# Antibody variants against a bacterial MoaD/ThiS family protein

The target was a bacterial MoaD/ThiS family protein: MEITVKLFATLRKYLPEGSDRFSCHLQLDSDVKVLDVIKKLGIPEDMPKIILINGIHAKIDQKLKNGDLVAIFPPVAGG

The starting antibody Fv, numbered sequentially along each chain: VH: QVQLVQSGAEVKKPGSSVKVSCKASGGTFDYYAMHWVRQAPGQGLEWIGRIDPEYGETNYNQKFKGRATITADKSTSTAYMELSSLRSEDTAVYYCARFGDPRYPSFDYWGQGTLVTVSS VL: QIQLTQSPSSLSASVGDRVTITCSASSSVYFLYWYQQKPGKAPKAWIYYTSKLASGVPSRFSGSGSGTDYTLTISSLQPEDFATYYCQQFYGGIATFGGGTKVEIK

This is the structural model for those sequences.
């Protein structure tokens, strides 16, 4: 399956070479969760983060489908 | 087409610093990270670090943490790498490189390289 | 930081030979790249994401692997393939290169 991962603000430092401005595309096996993507990018699992799948809040253990857009943000201070 | 043009060769004394510039032309400077890679004579490639020009966020090879400083100036589309406390083993060609979306014909661009020679 | 070990460090082969270069990582990686560098030139990205050829790379080149063990293969070596090849990984915002493999044509 193929997914798009968008990383915002200070999380852009985890984008690999060959990424677009805010995003990379991953080719993955079936049955992949958001956590697996976080591990592949090397984003600390315990870092506070906000996760959206196709614009909807998601949990780190949520399963992904082909064509999903996973957006990951650091939490906003005071917000 | 993107072009990366680096500053000229430098000869430095041990203990001094060097600051190499890398000017990008062809637009989209702040879209992609700018990488710095060096190669000592007859040796392999060594990644120094990168900067996200949009946010100024940097990542460094642990070997160079504390000695290397990578900066970017969006207004001039120029990235800089400064290496302090130079030693003879820092003699190398220093490259800037940019990597974009590989679905397009030229996803990597490299500067021409800057030779930095450190000698007493 | 993840260390990459390339093997062999150099090789000589004849035109038409099948050539295989290995890259071994100190821990599991996902983003694995290959670069070609000719003498006096900057490197060029050659293979990205383990197996995808960069634009303009001949189809005789292929990449494979997963986890800690990766390979670059040239199915039929050509004179223009004389170069040094480097693997590179990216994890947690940090890149590292392998030591390189110099390919010489007999």
């Amino acid at each position: 399956m193929e997914i798009t991962v968008k990383l915002f603000a200070t999380l852009r430092k985890y984008l690999p070479e060959g990424s677009d401005r805010f995003s990379c595309h991953l080719q993955l096996d079936s049955d992949v969760k958001v956590l697996d993507v976080i591990k592949k990018l090397g984003i600390p699992e315990d870092m506070p983060k906000i996760i959206l799948i196709n614009g909807i809040h998601a949990k780190i253990d949520q399963k992904l489908k082909n064509g999903d857009l996973v957006a990951i943000f650091p939490p906003v201070a005071g917000g | 087409q993107v072009q990366l043009v680096q500053s000229g060769a430098e000869v430095k004394k041990p203990g001094s610093s060097v600051k190499v510039s890398c000017k990008a032309s062809g637009g989209t400077f702040d879209y992609y990270a700018m990488h710095w890679v060096r190669q000592a004579p007859g040796q392999g490639l060594e990644w120094i670090g990168r900067i996200d020009p949009e946010y100024g966020e940097t990542n460094y090879n642990q070997k160079f943490k504390g000695r290397a400083t990578i900066t970017a100036d969006k207004s001039t589309s120029t990235a800089y790498m400064e290496l302090s406390s130079l030693r003879s083993e820092d003699t190398a060609v220093y490259y800037c490189a940019r990597f974009g979306d590989p679905r397009y014909p030229s996803f990597d661009y490299w500067g021409q390289g800057t030779l930095v020679t450190v000698s007493s | 930081q993840i260390q990459l070990t390339q093997s062999p460090s150099s090789l000589s082969a004849s035109v038409g030979d099948r050539v295989t270069i290995t890259c071994s990582a100190s821990s599991s990686v996902y983003f694995l790249y290959w670069y070609q560098q000719k003498p006096g030139k900057a490197p060029k990205a050659w293979i990205y994401y383990t197996s995808k050829l960069a634009s303009g790379v001949p189809s005789r080149f292929s990449g494979s692997g997963s986890g800690t063990d990766y390979t670059l293969t040239i199915s039929s070596l050509q004179p223009e393939d004389f170069a040094t090849y480097y693997c590179q990984q990216f994890y947690g915002g940090i890149a590292t290169f392998g030591g390189g493999t110099k390919v010489e044509i007999k």

All structures and binding outcomes here were computed rather than measured.

## Trial 1

Modeling suggested that, with heavy-chain H to R at position 35 and light-chain Y to L at position 33 and G to I at position 92, the binder lost much of its affinity. Originally, heavy-chain H35 and light-chain Y33 lay against target E17, while light-chain G92 made a backbone hydrogen bond with target L41. The variant could not be placed reliably, and the starting design remained the current lead.

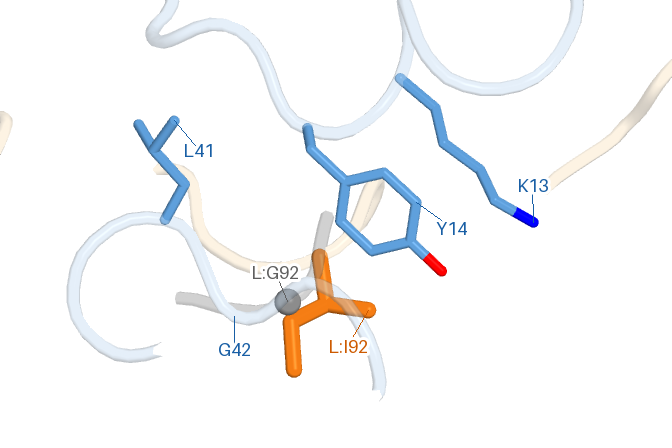
Light-chain G to I at position 92 near target K13, Y14, L41 and G42, with the old residue gray, the new orange and the target blue. Only one of the repeated predictions is pictured each time, with dashes for its possible hydrogen bonds; the text goes by what most predictions agree on, which may be fewer bonds.

## Trial 2

The variant with heavy-chain N to L at position 59 and light-chain F to V at position 31 was predicted to bind far less well than the current lead. Heavy-chain N59 had only grazed target K13, whereas light-chain F31 had covered target P16, L26 and L41. Valine may be too small for that hydrophobic patch, though no dependable complex emerged.

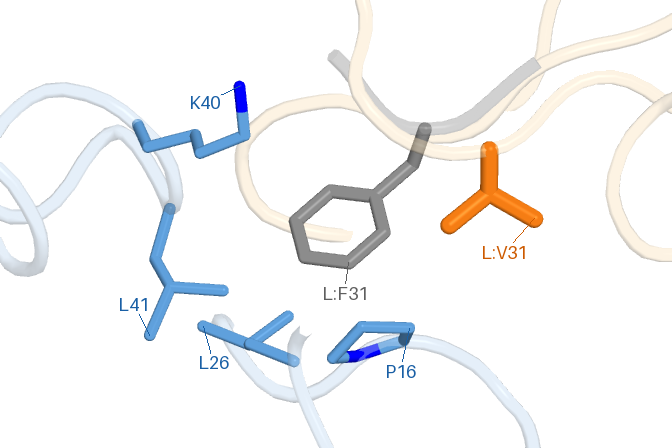
Light-chain F to V at position 31, with target P16, L26, K40 and L41.

## Trial 3

Binding was evaluated for heavy-chain N to S at position 59 with light-chain Y to T at position 91, which greatly hurt predicted binding. Light-chain Y91 had rested on target L41 and G42, a surface threonine would probably struggle to cover. The variant's placement was uncertain, and the two effects could not be separated.

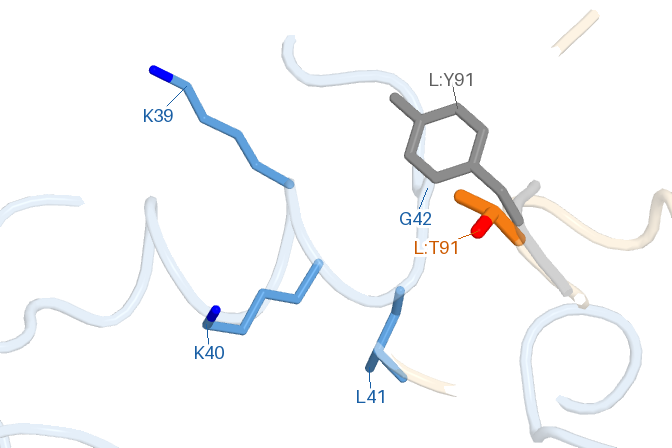
Light-chain Y to T at position 91, with target K39 through G42.

## Trial 4

The light-chain replacements F to R at position 31 and F to I at position 90 sharply reduced predicted affinity. Both rings had touched target P16, with light-chain F90 also meeting target Y14 and L15. No trustworthy arrangement resulted, but adding charge to a hydrophobic patch while removing two rings was plausibly costly.

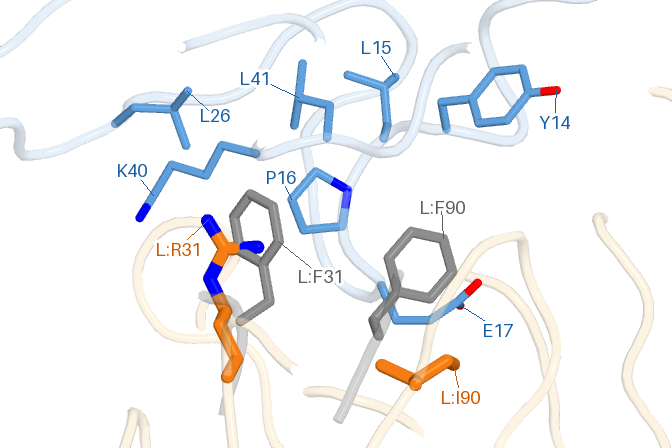
Light-chain F to R at position 31 and F to I at position 90, with target Y14, L15, P16, L26 and L41.

## Trial 5

With heavy-chain N to E at position 59 and F to Q at position 107, plus light-chain Y to K at position 33, the binder gained modeled affinity. Light-chain K33 formed a salt bridge with target E17, replacing tyrosine's packing and its hydrogen bond to that residue's backbone. Heavy-chain Q107 gave up the contact with target G18, and heavy-chain E59 only brushed target K13.

Elsewhere, target D20 gained a hydrogen bond from heavy-chain Y32 and no longer sat near the like charge of heavy-chain D101. Better charge pairing may explain the gain. All three replacements were carried forward.

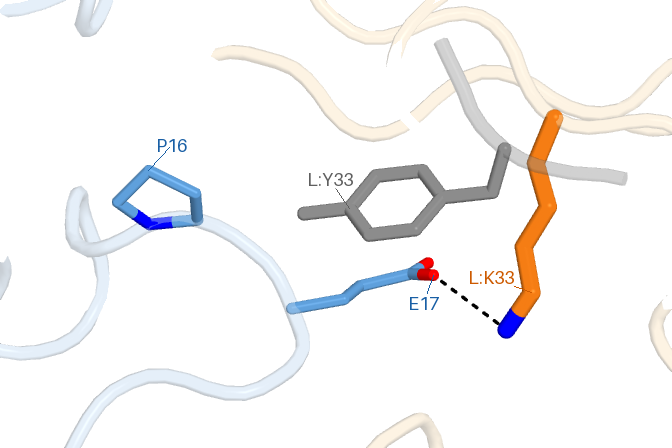
Light-chain Y to K at position 33, with target P16 and E17.

## Trial 6

The variant carrying heavy-chain Y to I at position 32 and F to E at position 99 fell far below the current lead in predicted binding. Heavy-chain Y32 had hydrogen-bonded to target D20, and heavy-chain F99 had met target E17 and G18. A new carboxylate beside target E17 would probably be repelled, although the model was too uncertain to show this.

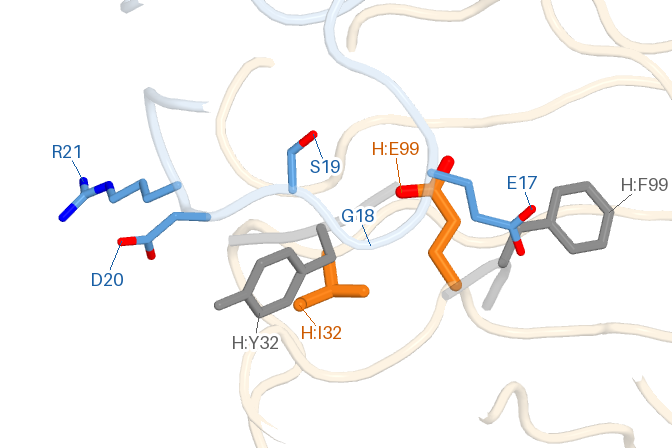
Heavy-chain Y to I at position 32 and F to E at position 99, with target E17 through R21.

## Trial 7

Heavy-chain H to R at position 35 and E to N at position 59, evaluated with light-chain K to Y at position 33, helped predicted binding. The salt bridge to target E17 passed from light-chain K33 to heavy-chain R35, where histidine had made no stable contact in the current lead. Light-chain Y33 again packed against target E17 and bonded to its backbone, and heavy-chain N59 leaned on target K13.

Engaging the glutamate's charge and backbone together plausibly helped. This variant became the current lead, suggesting that trial 1 had suffered from its light-chain replacements rather than from the arginine alone.

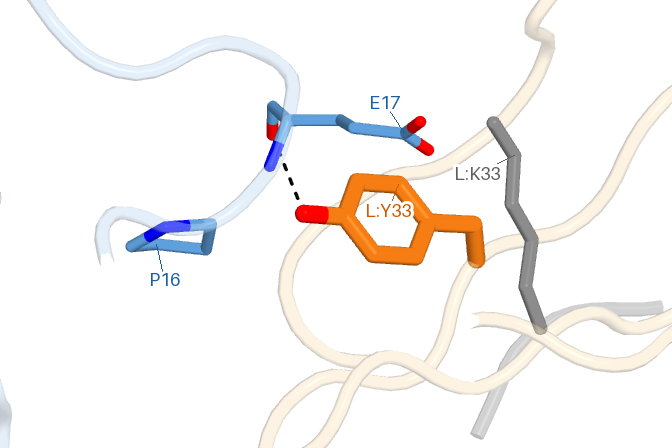
Light-chain K to Y at position 33, with target P16 and E17.

## Trial 8

Heavy-chain Y to Q at position 31 and R to K at position 50, with light-chain F to Y at position 31, reduced computed affinity. Heavy-chain Q31 and light-chain Y31 kept their predecessors' partners, while the hydrogen bond from heavy-chain position 50 moved from the backbone of target L15 to that of K13. Neighboring contacts with target R12, E17 and D20 were lost, but no single replacement clearly explained the decline.

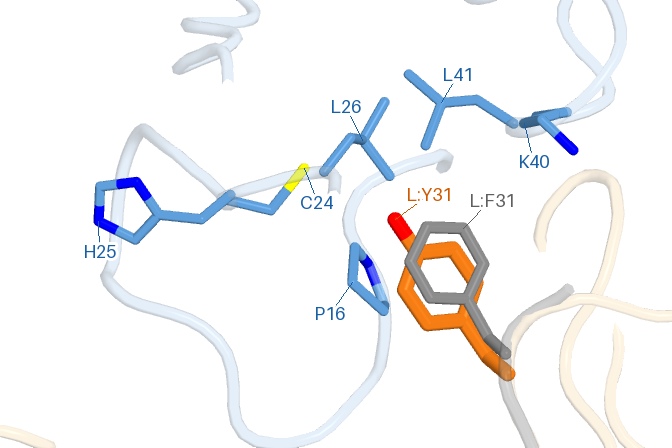
Light-chain F to Y at position 31, with target P16, L26 and L41.

## Trial 9

Modeling indicated a large loss of affinity upon heavy-chain Y to F at position 55 and light-chain F to L at position 90. Heavy-chain F55 preserved the contacts with target A9 and R12. Light-chain F90 had spanned target Y14 through E17, but leucine reached only P16, and light-chain Y91 lost target K40 and L41. The smaller light-chain residue was therefore the likelier cause.

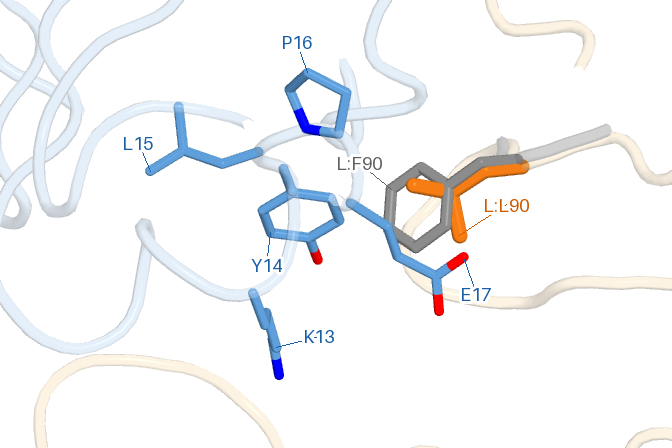
Light-chain F to L at position 90, with target K13 through E17.

## Trial 10

The variant with light-chain Q to N at position 88, G to H at position 92 and G to W at position 93 was predicted to badly underperform the current lead. Light-chain Q88 had hydrogen-bonded to target E17, and the glycines had lain beside target K13, Y14 and L41. No convincing complex emerged; the shorter amide may have fallen short, or the rings may have crowded the target.

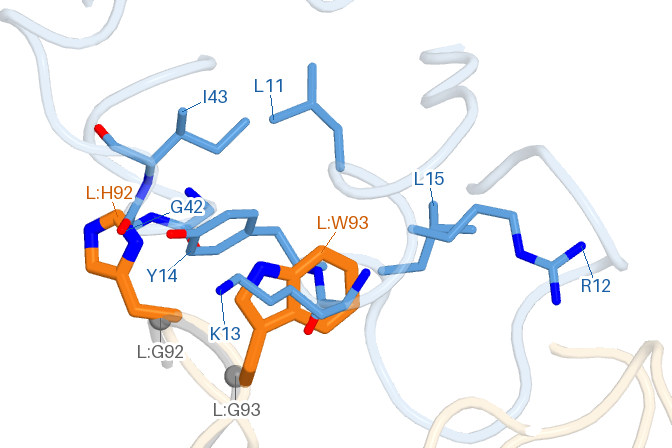
Light-chain G to H at position 92 and G to W at position 93, overlaid on the earlier pose, with target K13, Y14 and L41.

## Trial 11

Binding was computed for heavy-chain R to G at position 35 and N to Y at position 59, with light-chain Y to R at position 49, which together hurt it severely. Glycine could not supply the salt bridge to target E17. Heavy-chain N59 had contacted target K13, and light-chain Y49 had met target P16 and the S19 backbone. The new contacts could not be assigned reliably.

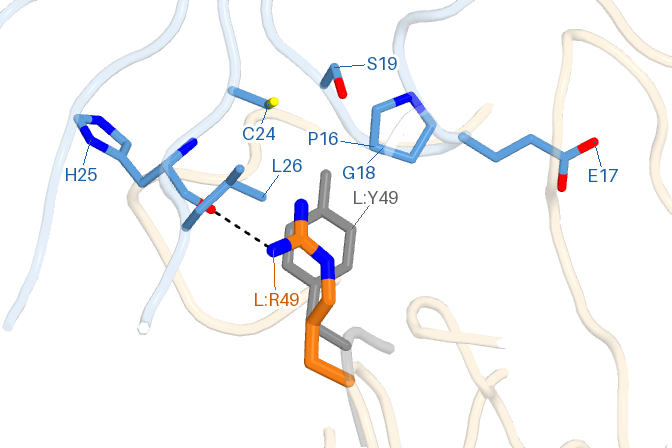
Light-chain Y to R at position 49, with target P16 through S19 and C24 through L26.

## Trial 12

The heavy-chain replacements R to H at position 35 and F to R at position 99 greatly lowered predicted affinity. Both new residues touched target E17, but neither formed a salt bridge, and heavy-chain position 99 lost target G18. A nearby positive charge was apparently insufficient without suitable geometry.

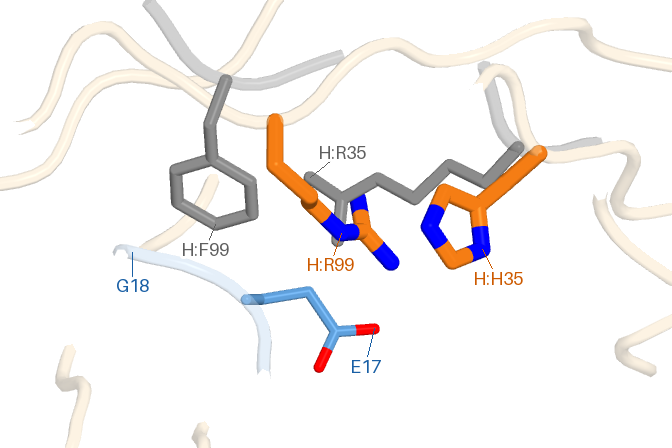
Heavy-chain R to H at position 35 and F to R at position 99, with target E17 and G18.

## Trial 13

Upon heavy-chain R to Q at position 35, with light-chain F to V at position 90 and Y to Q at position 91, the binder lost much of its modeled affinity. These removed the charge paired with target E17 and the rings covering target Y14 through E17 and K40 through G42. Any of those losses could have mattered, and the variant had no well-defined placement.

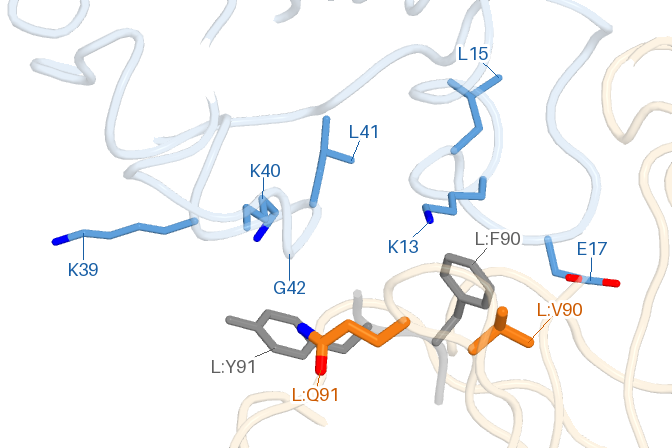
Light-chain F to V at position 90 and Y to Q at position 91, with target L15, E17, K40, L41 and G42.

## Trial 14

The variant with heavy-chain R to K at position 35, Y to D at position 55 and N to I at position 59 roughly paralleled the current lead in predicted binding. Lysine kept the salt bridge to target E17, aspartate traded packing against target A9 and R12 for a salt bridge to R12, and isoleucine still met target K13. These positions seemed tolerant of compatible chemistry, but the replacements were not carried forward.

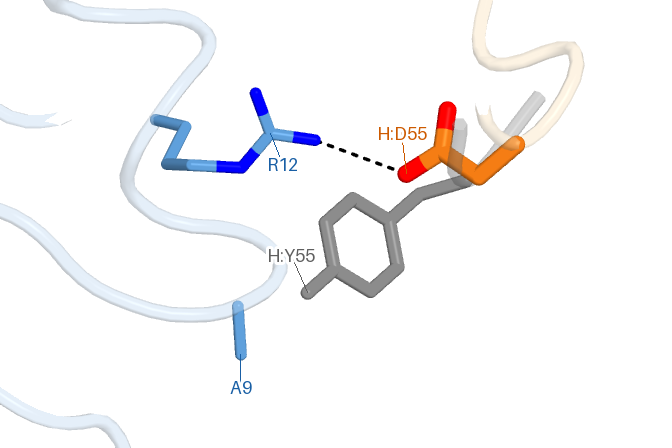
Heavy-chain Y to D at position 55, with target A9 and R12.

## Trial 15

Heavy-chain D to E at position 30 and Y to R at position 32, assessed with light-chain G to Y at position 92, hurt predicted binding badly. Heavy-chain E30 kept the backbone hydrogen bond to target R12, and heavy-chain R32 gained a salt bridge to target D20. However, light-chain Y92 touched target G42 instead of bonding to the L41 backbone, and the neighboring rings lost target Y14 and L41. Disturbing this loop probably outweighed the new charge pair.

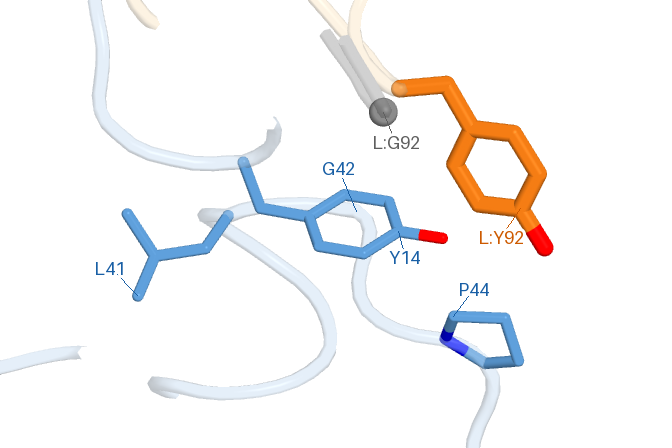
Light-chain G to Y at position 92, with target Y14, L41, G42 and P44.

## Trial 16

The heavy-chain replacements R to L at position 50 and Q to F at position 107 enhanced predicted affinity. Leucine surrendered a hydrogen bond to the target L15 backbone and only skimmed target K13, while phenylalanine restored packing against target G18. Heavy-chain N59 gained a hydrogen bond to target K13, and heavy-chain D52 settled against target R12.

Removing a positive charge near those basic residues may have helped, as may the restored ring; neither was tested alone. This variant became the current lead.

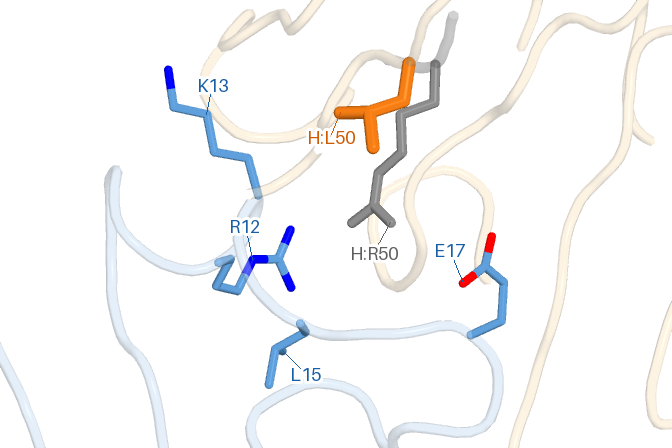
Heavy-chain R to L at position 50, with target R12, K13, L15 and E17.

## Trial 17

Modeling suggested a steep loss of affinity with heavy-chain F to L at position 107 and light-chain G to N at position 92 and G to F at position 93. Leucine lost target G18, light-chain N92 bonded to the backbone of target K13 instead of L41, and light-chain F93 lay against target R12. The whole binder shifted, perhaps because the enlarged light-chain loop no longer fitted.

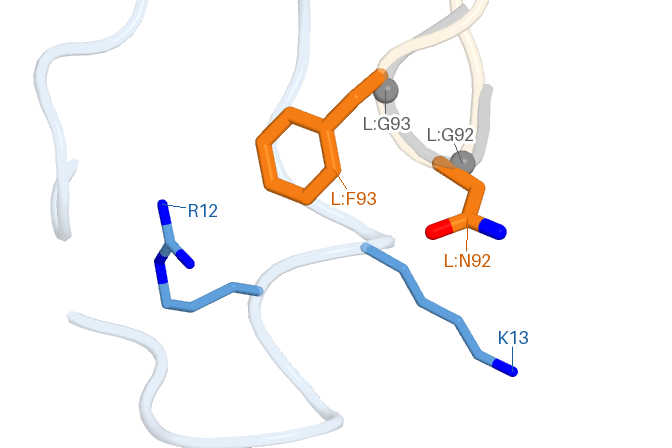
Light-chain G to N at position 92 and G to F at position 93, with target R12 and K13 and the old binder overlaid on the new pose.

## What the predictions favor

The best design came from trial 16: VH: QVQLVQSGAEVKKPGSSVKVSCKASGGTFDYYAMRWVRQAPGQGLEWIGLIDPEYGETNYNQKFKGRATITADKSTSTAYMELSSLRSEDTAVYYCARFGDPRYPSFDYWGQGTLVTVSS VL: QIQLTQSPSSLSASVGDRVTITCSASSSVYFLYWYQQKPGKAPKAWIYYTSKLASGVPSRFSGSGSGTDYTLTISSLQPEDFATYYCQQFYGGIATFGGGTKVEIK

It was predicted to bind far better than the start, from which it differed only by heavy-chain H to R at position 35 and R to L at position 50.

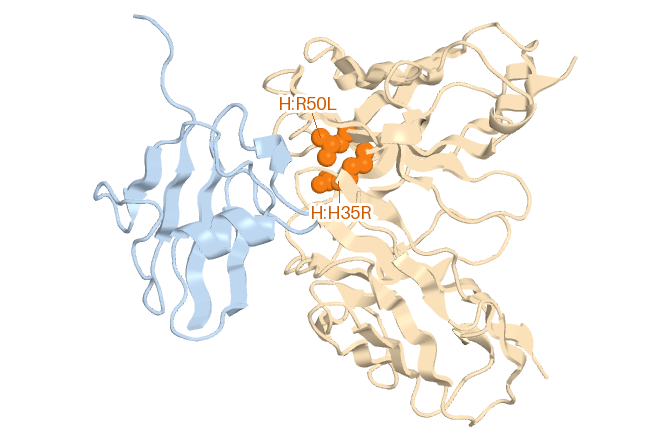
The final complex, with the target pale blue, the binder pale orange and side chains differing from the start as orange spheres.

The predictions favored surrounding target E17 with a positive side chain at heavy-chain position 35 (arginine, or apparently lysine), hydrogen bonds from light-chain Y33 and Q88, and the ring of heavy-chain F99. Heavy-chain F107 covered the adjoining target G18.

The surface formed by target Y14, L15, P16, L26 and L41 appeared to want aromatic partners, supplied by light-chain F31, F90 and Y91, with glycines at light-chain positions 92 and 93 allowing a close backbone approach. The basic target residues R12, K13 and R21 were paired with heavy-chain D52, E57 and E54, respectively, and the best design left heavy-chain position 50 uncharged. Heavy-chain positions 55 and 59 seemed more permissive.

Because replacements always came in groups, these preferences remained inferences. On balance, the predictions argued against removing those light-chain rings, enlarging the two glycines, charging heavy-chain position 99, or giving up the salt bridge to target E17.